Interviewer: The starting design is a nanobody against the ribonuclease P protein component from Membranihabitans.

Target: MNADFHFRKNEKLKDPSAIESLFENGRKVQHYPLLFIYGALPSTAETVEADYRCAFTVSKRKFRKATDRNRIKRLMREAYRLQKHLLYQNLQAQHISQMGIVVLYLGKEIPEYKVIFDSVNRFILKFSKP

Nanobody: QVQLQESGGGLVQPGGSLRLSCAASGSVISINVMGWYRQAPGKQREQVATIILEDLKFYADSVKGRFTISRDNAKNTVYLQMNSLKPEDTAVYYCNAPGDGGPDDDGESWGQGTQVTVSS

Predicted structure:
């Protein structure tokens, strides 16, 4: 399998109604300092190809500087980017062909990258067994 | 491991109000994300409200404008203020928190539930 580590446009979750639906109806799992909210994407039932989309969120109230929020988002995005192929393999093995994911930072301080990387890994491993 | 205890349910007339409480004990980190669900007889459990941190609040369409989720971090407690209650709100209400983030603990925590009955 050729690993494409780019986080591409079709892997980004941008639709506001899809994001709102995930917050209202999605499954939630916490691997502190990250919260993962996930569920079905709004129907594009005509496509049969895998469709996995992810968004990254940092609270403006907890982190008032945009530079801090962007720094935390970059850490989350990088951790996801490097591990997403394992997630896709696990989801496909479970016959899950589509998923929307929102990753939200719960911490109070700017985190170390390793902590973020490990939390993303734990989320991915949730899907390694049926 | 988080332990959750609901309280505040009861019998109320249509248009009335109730305030549910969910006290969390154990892992304090797990209370950053808490939600309220409900299950009416013969129906699937549905999400009612979620609070993330102090200020991110989400509601099912059926309760928007009538229900308010809030938290008191000093007491490790989340509240659901339910106003303008309707018979359709009759259900067992459950408090929920995601797993506590341990490597071997992916399970959600649920309270035992509190009955809310809105007389028709």
């Amino acid at each position: 399998m050729n690993a494409d580590f780019h986080f591409r446009k079709n892997e980004k979750l941008k639709d506001p109604s899809a994001i709102e639906s995930l917050f209202e109806n999605g499954r939630k799992v916490q691997h502190y300092p990250l919260l993962f909210i996930y569920g079905a994407l709004p129907s594009t039932a005509e496509t049969v190809e895998a469709d996995y989309r992810c968004a990254f969120t940092v609270s403006k109230r907890k982190f008032r500087k945009a530079t801090d929020r962007n720094r935390i988002k970059r850490l989350m995005r990088e951790a996801y980017r490097l591990q997403k192929h394992l997630l896709y393999q696990n989801l496909q093995a479970q016959h899950i062909s589509q998923m929307g994911i929102v990753v939200l930072y719960l911490g109070k301080e700017i985190p170390e990258y390793k902590v973020i990387f490990d939390s993303v890994n734990r989320f991915i491993l949730k899907f390694s067994k049926p | 491991q988080v332990q959750l205890q609901e309280s505040g349910g009861g019998l109320v007339q249509p248009g009335g109000s109730l305030r549910l409480s969910c006290a969390a004990s154990g892992s304090v980190i797990s209370i950053n994300v808490m939600g309220w669900y409900r299950q009416a007889p013969g129906k699937q459990r549905e999400q009612v409200a979620t609070i993330i941190l102090e200020d991110l609040k989400f509601y099912a369409d059926s309760v928007k404008g009538r229900f308010t989720i809030s938290r008191d971090n000093a007491k490790n407690t989340v509240y659901l203020q339910m106003n303008s209650l309707k018979p359709e709100d009759t259900a067992v209400y459950y408090c929920n928190a995601p797993g506590d983030g341990g490597p071997d603990d992916d399970g959600e925590s649920w309270g035992q539930g509190t009955q809310v009955t809105v007389s028709s």

With residues numbered sequentially along each chain, how does it sit?

Designer: In CDR2, Ile52 rests against the target's Phe23, Leu35 and Leu104, Phe58 against Phe23, and Leu53 against Lys62 and Leu106. CDR1 meets the target's Tyr32, Leu35 and Leu106, while CDR3 reaches Lys28 and Arg122. The binder's Asp55 and Lys64 form salt bridges with the target's Arg61 and Glu20/Glu24, respectively. All structures and binding effects here are computed estimates, untested by experiment.

Interviewer: What does V28T do in CDR1?

Designer: It is predicted to leave binding essentially unchanged. Neither valine nor the similarly shaped threonine keeps contact with the target, so the parent sequence, our best design so far, stays.

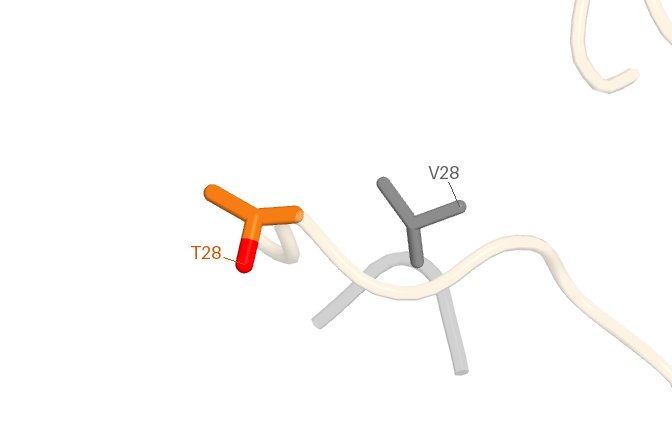
V28T, with no target residue near enough to draw; close-ups show old side chains in gray, new ones in orange and target residues in blue. Dashes in these pictures mark polar contacts in a single prediction; only those that persist from model to model count as bonds in the text.

Interviewer: And F58D, in CDR2?

Designer: That is predicted to diminish binding sharply. Phe58 lies against Phe23 on a target helix, and with aspartate no reliable pose emerges. A small, charged group is probably a poor substitute for a ring on that nonpolar surface.

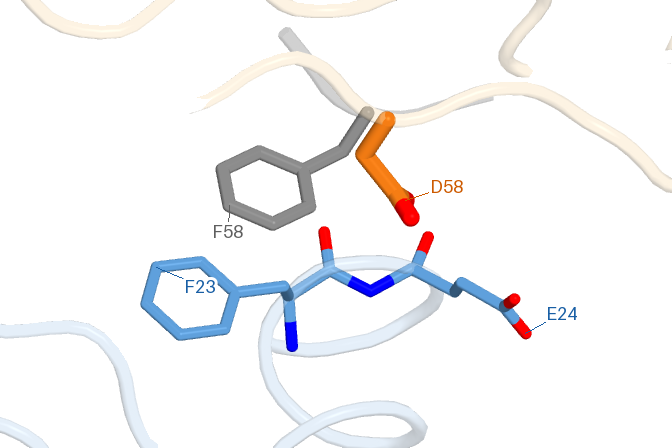
F58D with the target's Phe23 and Glu24.

Interviewer: What about I52V?

Designer: Predicted binding drops steeply. Ile52 fits among the target's Phe23, Leu35 and Leu104, whereas the valine candidate has no dependable placement. Valine is only one carbon smaller, which suggests this hydrophobic patch needs to be filled closely.

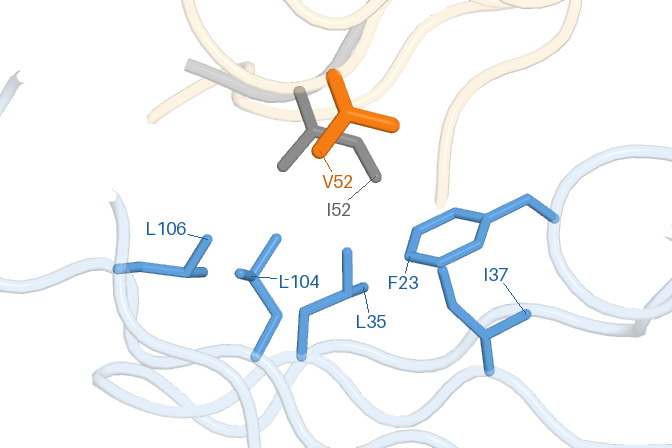
I52V with the target's Phe23, Leu35, Ile37, Leu104 and Leu106.

Interviewer: How does F58L fare?

Designer: It too is predicted to diminish binding greatly, leaving the pose uncertain. Leucine is hydrophobic but lacks a flat ring, so hydrophobicity alone seems insufficient against the target's Phe23.

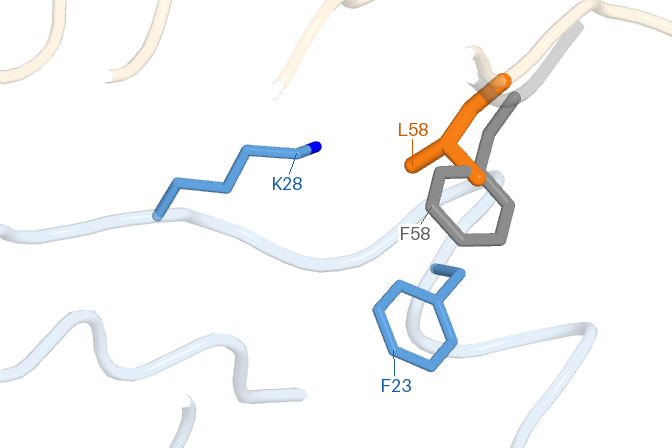
F58L with the target's Phe23 and Lys28.

Interviewer: What happens with D104Y, in CDR3?

Designer: It is predicted to boost binding, and this candidate becomes the parent sequence. Neither the aspartate nor the tyrosine holds a steady contact with the target at this stage, so the contacts don't explain the gain.

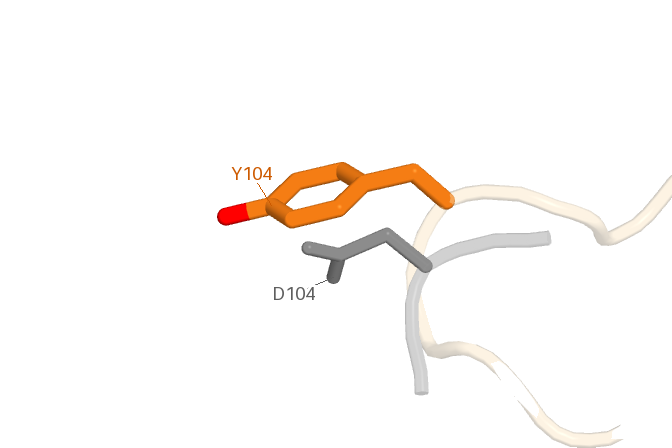
D104Y, with no target residue near enough to draw.

Interviewer: And P98T, in the same loop?

Designer: Predicted binding holds level. Proline rests on the target's Lys28, while threonine only grazes the strand from Lys28 to Gln30. The binder's Ser30 backbone and Asp100 gain hydrogen bonds to Gln30, and its Leu56 settles against the target's Leu104, perhaps compensating. The substitution isn't kept.

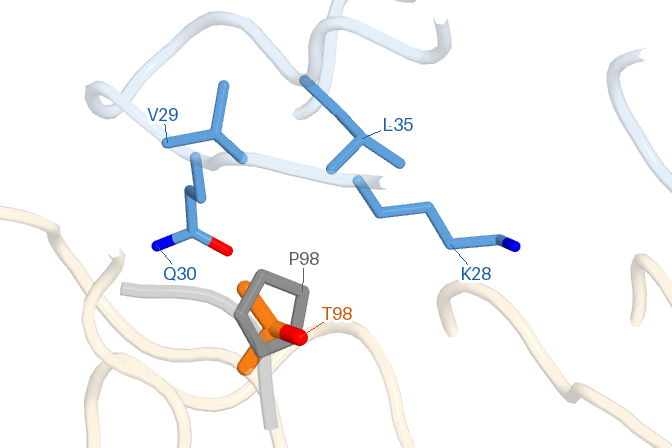
P98T with the target's Lys28, Val29, Gln30 and Leu35.

Interviewer: What does N32V do in CDR1?

Designer: It is predicted to diminish binding severely. In the parent sequence Asn32 only brushes the target's Gln30 and Tyr32, yet valine leaves no trustworthy pose. Such light contacts hardly account for that, though a branched, nonpolar side chain may disturb the loop.

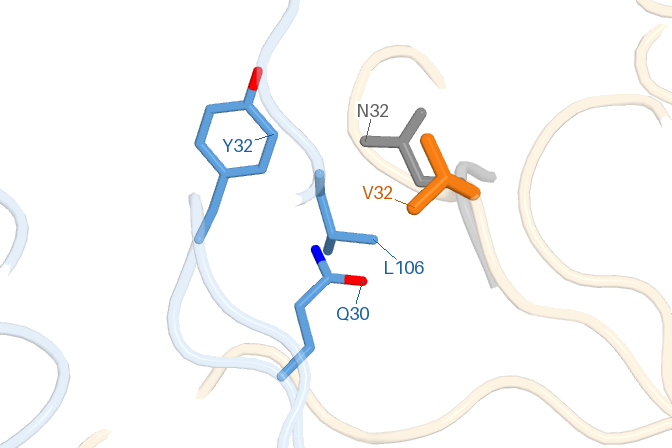
N32V with the target's Gln30, Tyr32 and Leu106.

Interviewer: How about D100S, in CDR3?

Designer: No real change in binding is predicted. Aspartate and serine both skim the target's Gln30, His31 and Arg122, so the charge appears dispensable here. The parent sequence stays.

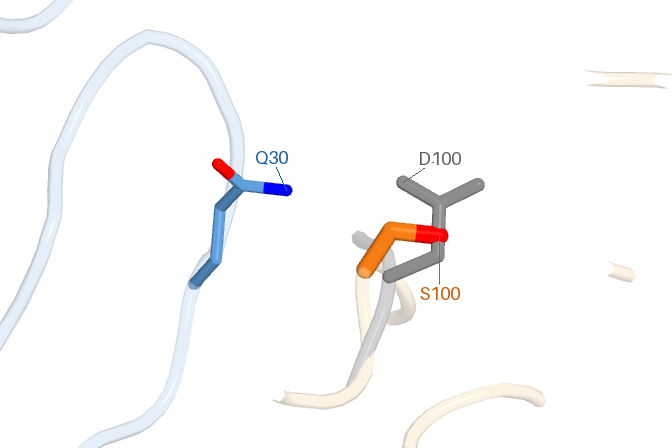
D100S with the target's Gln30.

Interviewer: What comes of L56M, in CDR2?

Designer: The models predict a boost in binding, and it is carried forward. Leucine hardly reaches the target's Leu104, while methionine lies against both Leu104 and Phe23. Its longer, flexible chain probably covers that hydrophobic patch better. Elsewhere, the binder's Ile52 loses contact with Leu104, and its Asp100 gains a hydrogen bond to the backbone of the target's Tyr32.

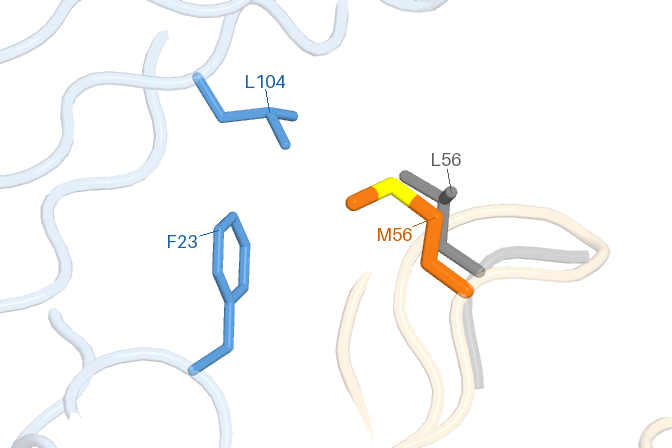
L56M with the target's Phe23 and Leu104.

Interviewer: And F58Y?

Designer: Binding is predicted to stay about the same, so phenylalanine remains. Both rings rest on the target's Phe23 and Glu24. Given the aspartate and leucine results, the aromatic ring looks like the important feature.

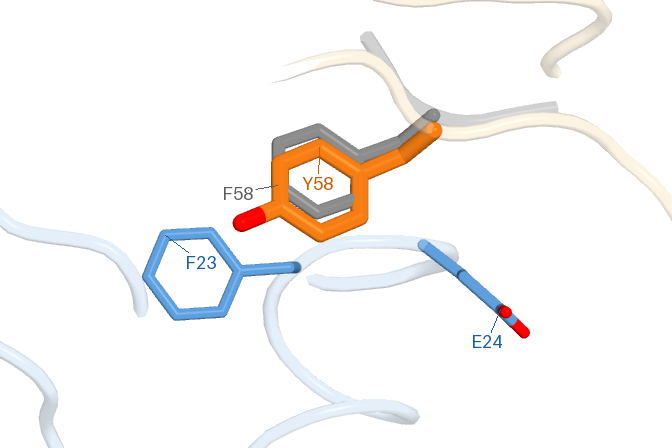
F58Y with the target's Phe23 and Glu24.

Interviewer: What does N32G bring?

Designer: It is predicted to diminish binding, though less than valine. Asn32 now leans on the target's Leu106, and glycine trades that for a backbone hydrogen bond to Gln30. The binder's Ser30 gains contacts with Gln30 and Tyr32, while framework Gln47 shifts its hydrogen bonding from the target backbone at Asn25 and Gly26 to Glu24. Asparagine may offer a fit that neither replacement reproduces.

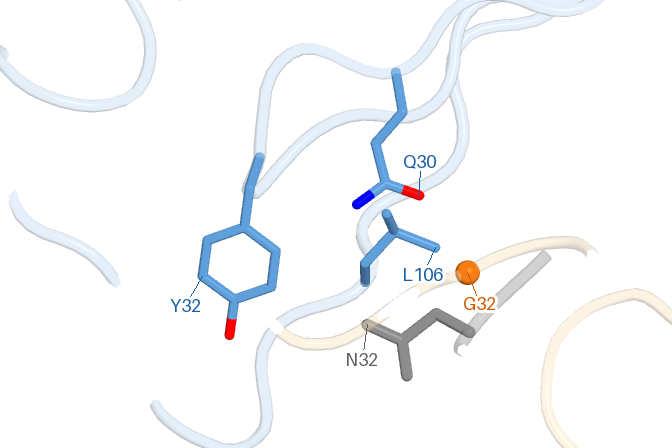
N32G with the target's Gln30, Tyr32 and Leu106.

Interviewer: How does K57T do in CDR2?

Designer: It makes little difference to predicted binding and isn't adopted. Neither side chain steadily engages the target. The binder's Ile52 and Asp106 gain contact with the target's Leu104 and Lys126, respectively, while its Pro103 leaves Leu125, with no apparent net benefit.

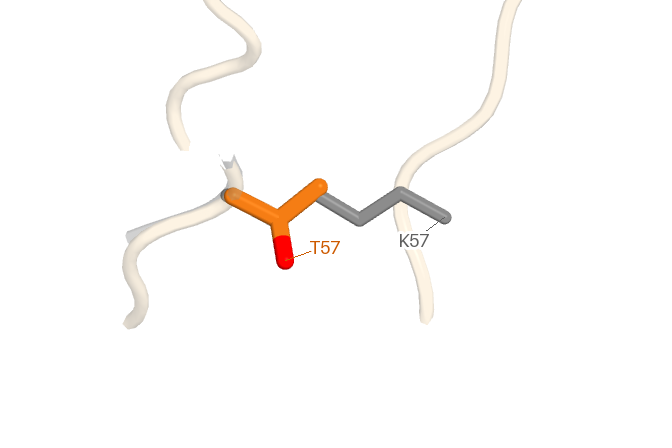
K57T, with no target residue near enough to draw.

Interviewer: And G99L, in CDR3?

Designer: This is predicted to boost binding, and it joins the parent sequence. Like glycine, leucine makes only glancing contact with the target's Gln30, though framework Lys64 regains its salt bridge with the target's Glu20. Replacing glycine might restrain the loop, but the local contacts don't establish a cause.

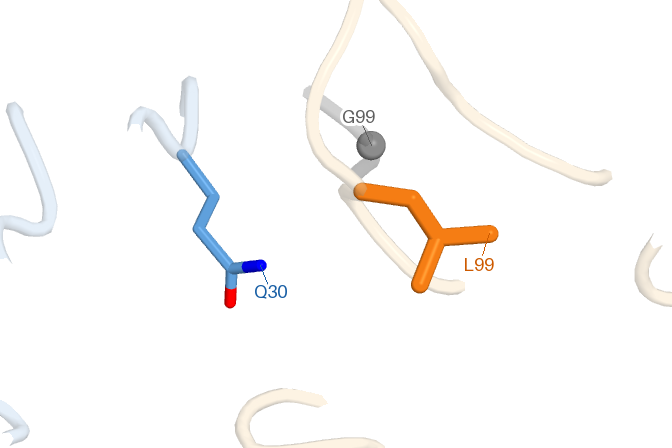
G99L with the target's Gln30.

Interviewer: What about L53F, in CDR2?

Designer: Predicted binding is much as before, so leucine stays. Both side chains lie against Lys62 and Leu106 in the target's loops, while the binder's Ile52 loses contact with Leu35. The ring seems to fit without adding anything.

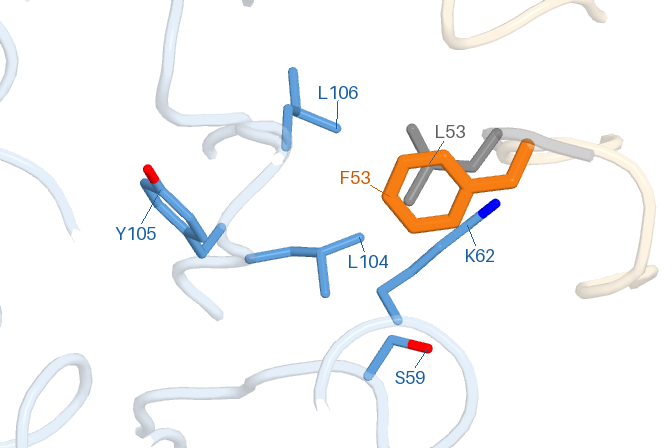
L53F with the target's Ser59, Lys62, Leu104, Tyr105 and Leu106.

Interviewer: What follows from P103E, in CDR3?

Designer: It is predicted to diminish binding substantially. Proline only grazes the target's Arg122, Leu125 and Lys126. Glutamate forms salt bridges with Arg27 and Lys126, hydrogen-bonds to Tyr38 and touches Val29. However, the binder's Asp106 loses its own bridge to Arg27, and Asp100 comes off the target's His31 and Tyr32. Proline may hold a loop shape worth more than the new contacts.

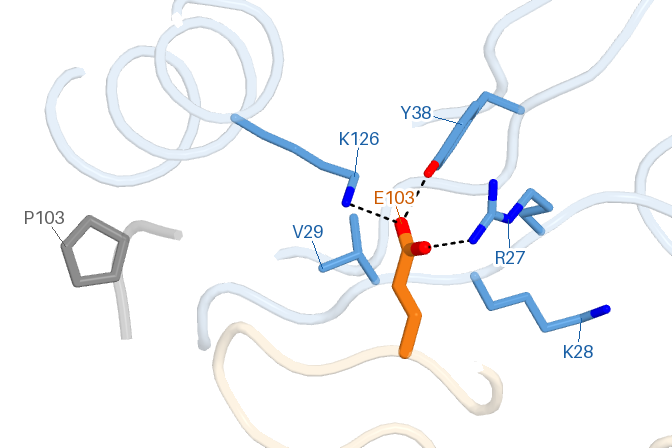
P103E, with the old binder laid onto the new pose, beside the target's Arg27, Lys28, Val29, Tyr38 and Lys126.

Interviewer: And V33N, in CDR1?

Designer: The prediction is a large loss of binding. Asparagine still meets the target's Leu35, as valine does, but a polar amide probably suits that nonpolar neighbor poorly. The binder's Gln47 also moves from the target's Asn25 and Gly26 to Glu24.

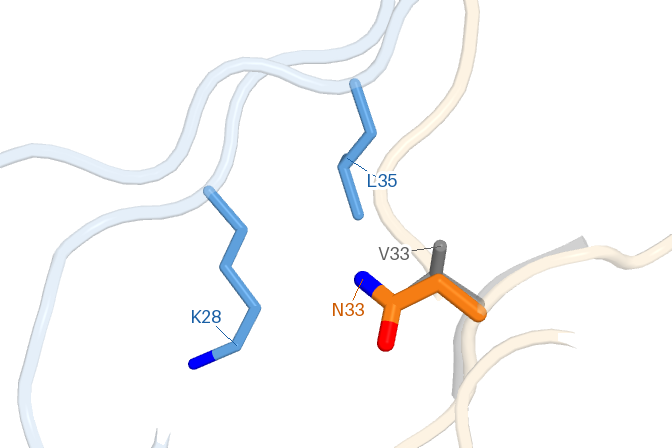
V33N with the target's Lys28 and Leu35.

Interviewer: What does G102T do in CDR3?

Designer: Its predicted effect on binding is negligible, and it isn't kept. Glycine's faint contact with the target's Arg122 disappears with threonine, so it probably contributes little.

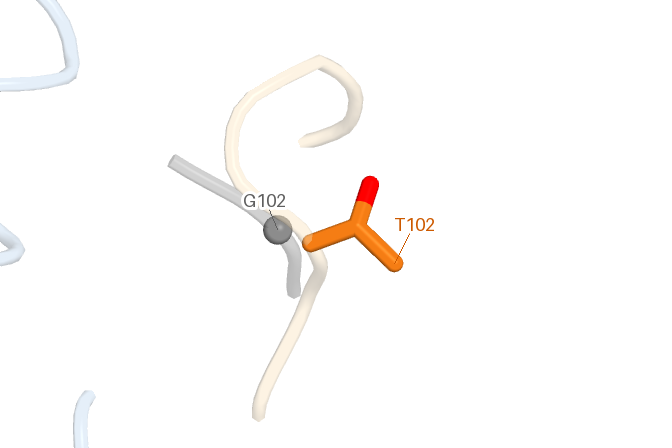
G102T, with no target residue near enough to draw.

Interviewer: How does F58E fare?

Designer: It is predicted to diminish binding heavily. Glutamate still touches the target's Phe23, but removes the ring and puts a negative charge near Glu24. The binder's Gln47 again shifts from Asn25 and Gly26 to Glu24. Repulsion may contribute, though uncharged leucine also fares badly, so the missing ring is the likelier shared cause.

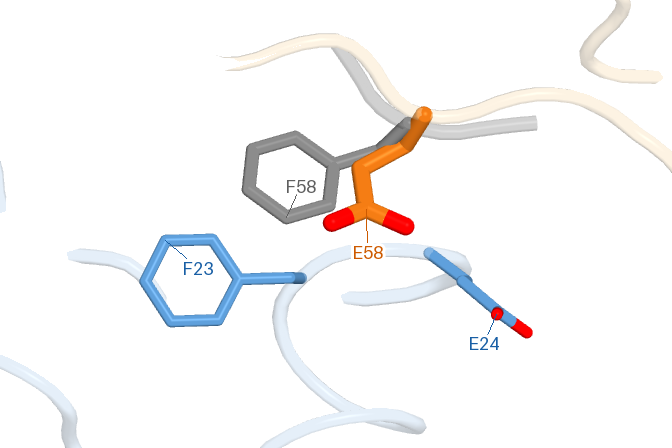
F58E with the target's Phe23 and Glu24.

Interviewer: Which design comes out best overall?

Designer: The one carrying L56M+G99L+D104Y. It is predicted to bind far better than the start, with a confidently modeled interface in which its Tyr104 now rests against the target's Lys129.

Final sequence: QVQLQESGGGLVQPGGSLRLSCAASGSVISINVMGWYRQAPGKQREQVATIILEDMKFYADSVKGRFTISRDNAKNTVYLQMNSLKPEDTAVYYCNAPLDGGPYDDGESWGQGTQVTVSS

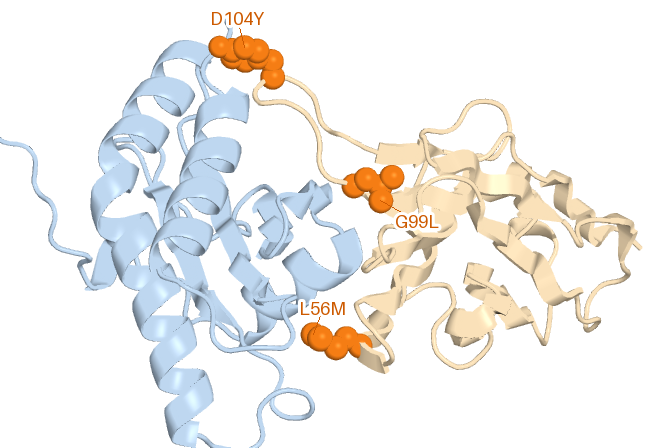
The final complex, with the target in pale blue, the binder in pale orange and the side chains that differ from the start as orange spheres.

Interviewer: So what does this target want from a binder?

Designer: The predictions favor close hydrophobic cover of the target's Phe23, Leu35 and Leu104. On the binder, that means isoleucine at 52, methionine at 56, an aromatic ring at 58 and nonpolar valine at 33. Position 53 accepts leucine or phenylalanine, and 32 does best with asparagine, which ends up hydrogen-bonded to the target's Gln30.

Polar contacts surround that core. The binder's Asp55 pairs with the target's Arg61, Lys64 with Glu20 and Glu24, and Asp106 with Arg27 and Lys126, while Gln47 bonds to Asn25, Gly26 and Lys28, though none of these binder residues is tested by substitution. In CDR3, the models favor leucine at 99, proline at 103 and tyrosine at 104, for less certain reasons.

They disfavor shrinking Ile52, replacing the ring at 58 with leucine or an acid, putting asparagine at 33 or valine or glycine at 32, and trading Pro103 for salt bridges that displace existing contacts.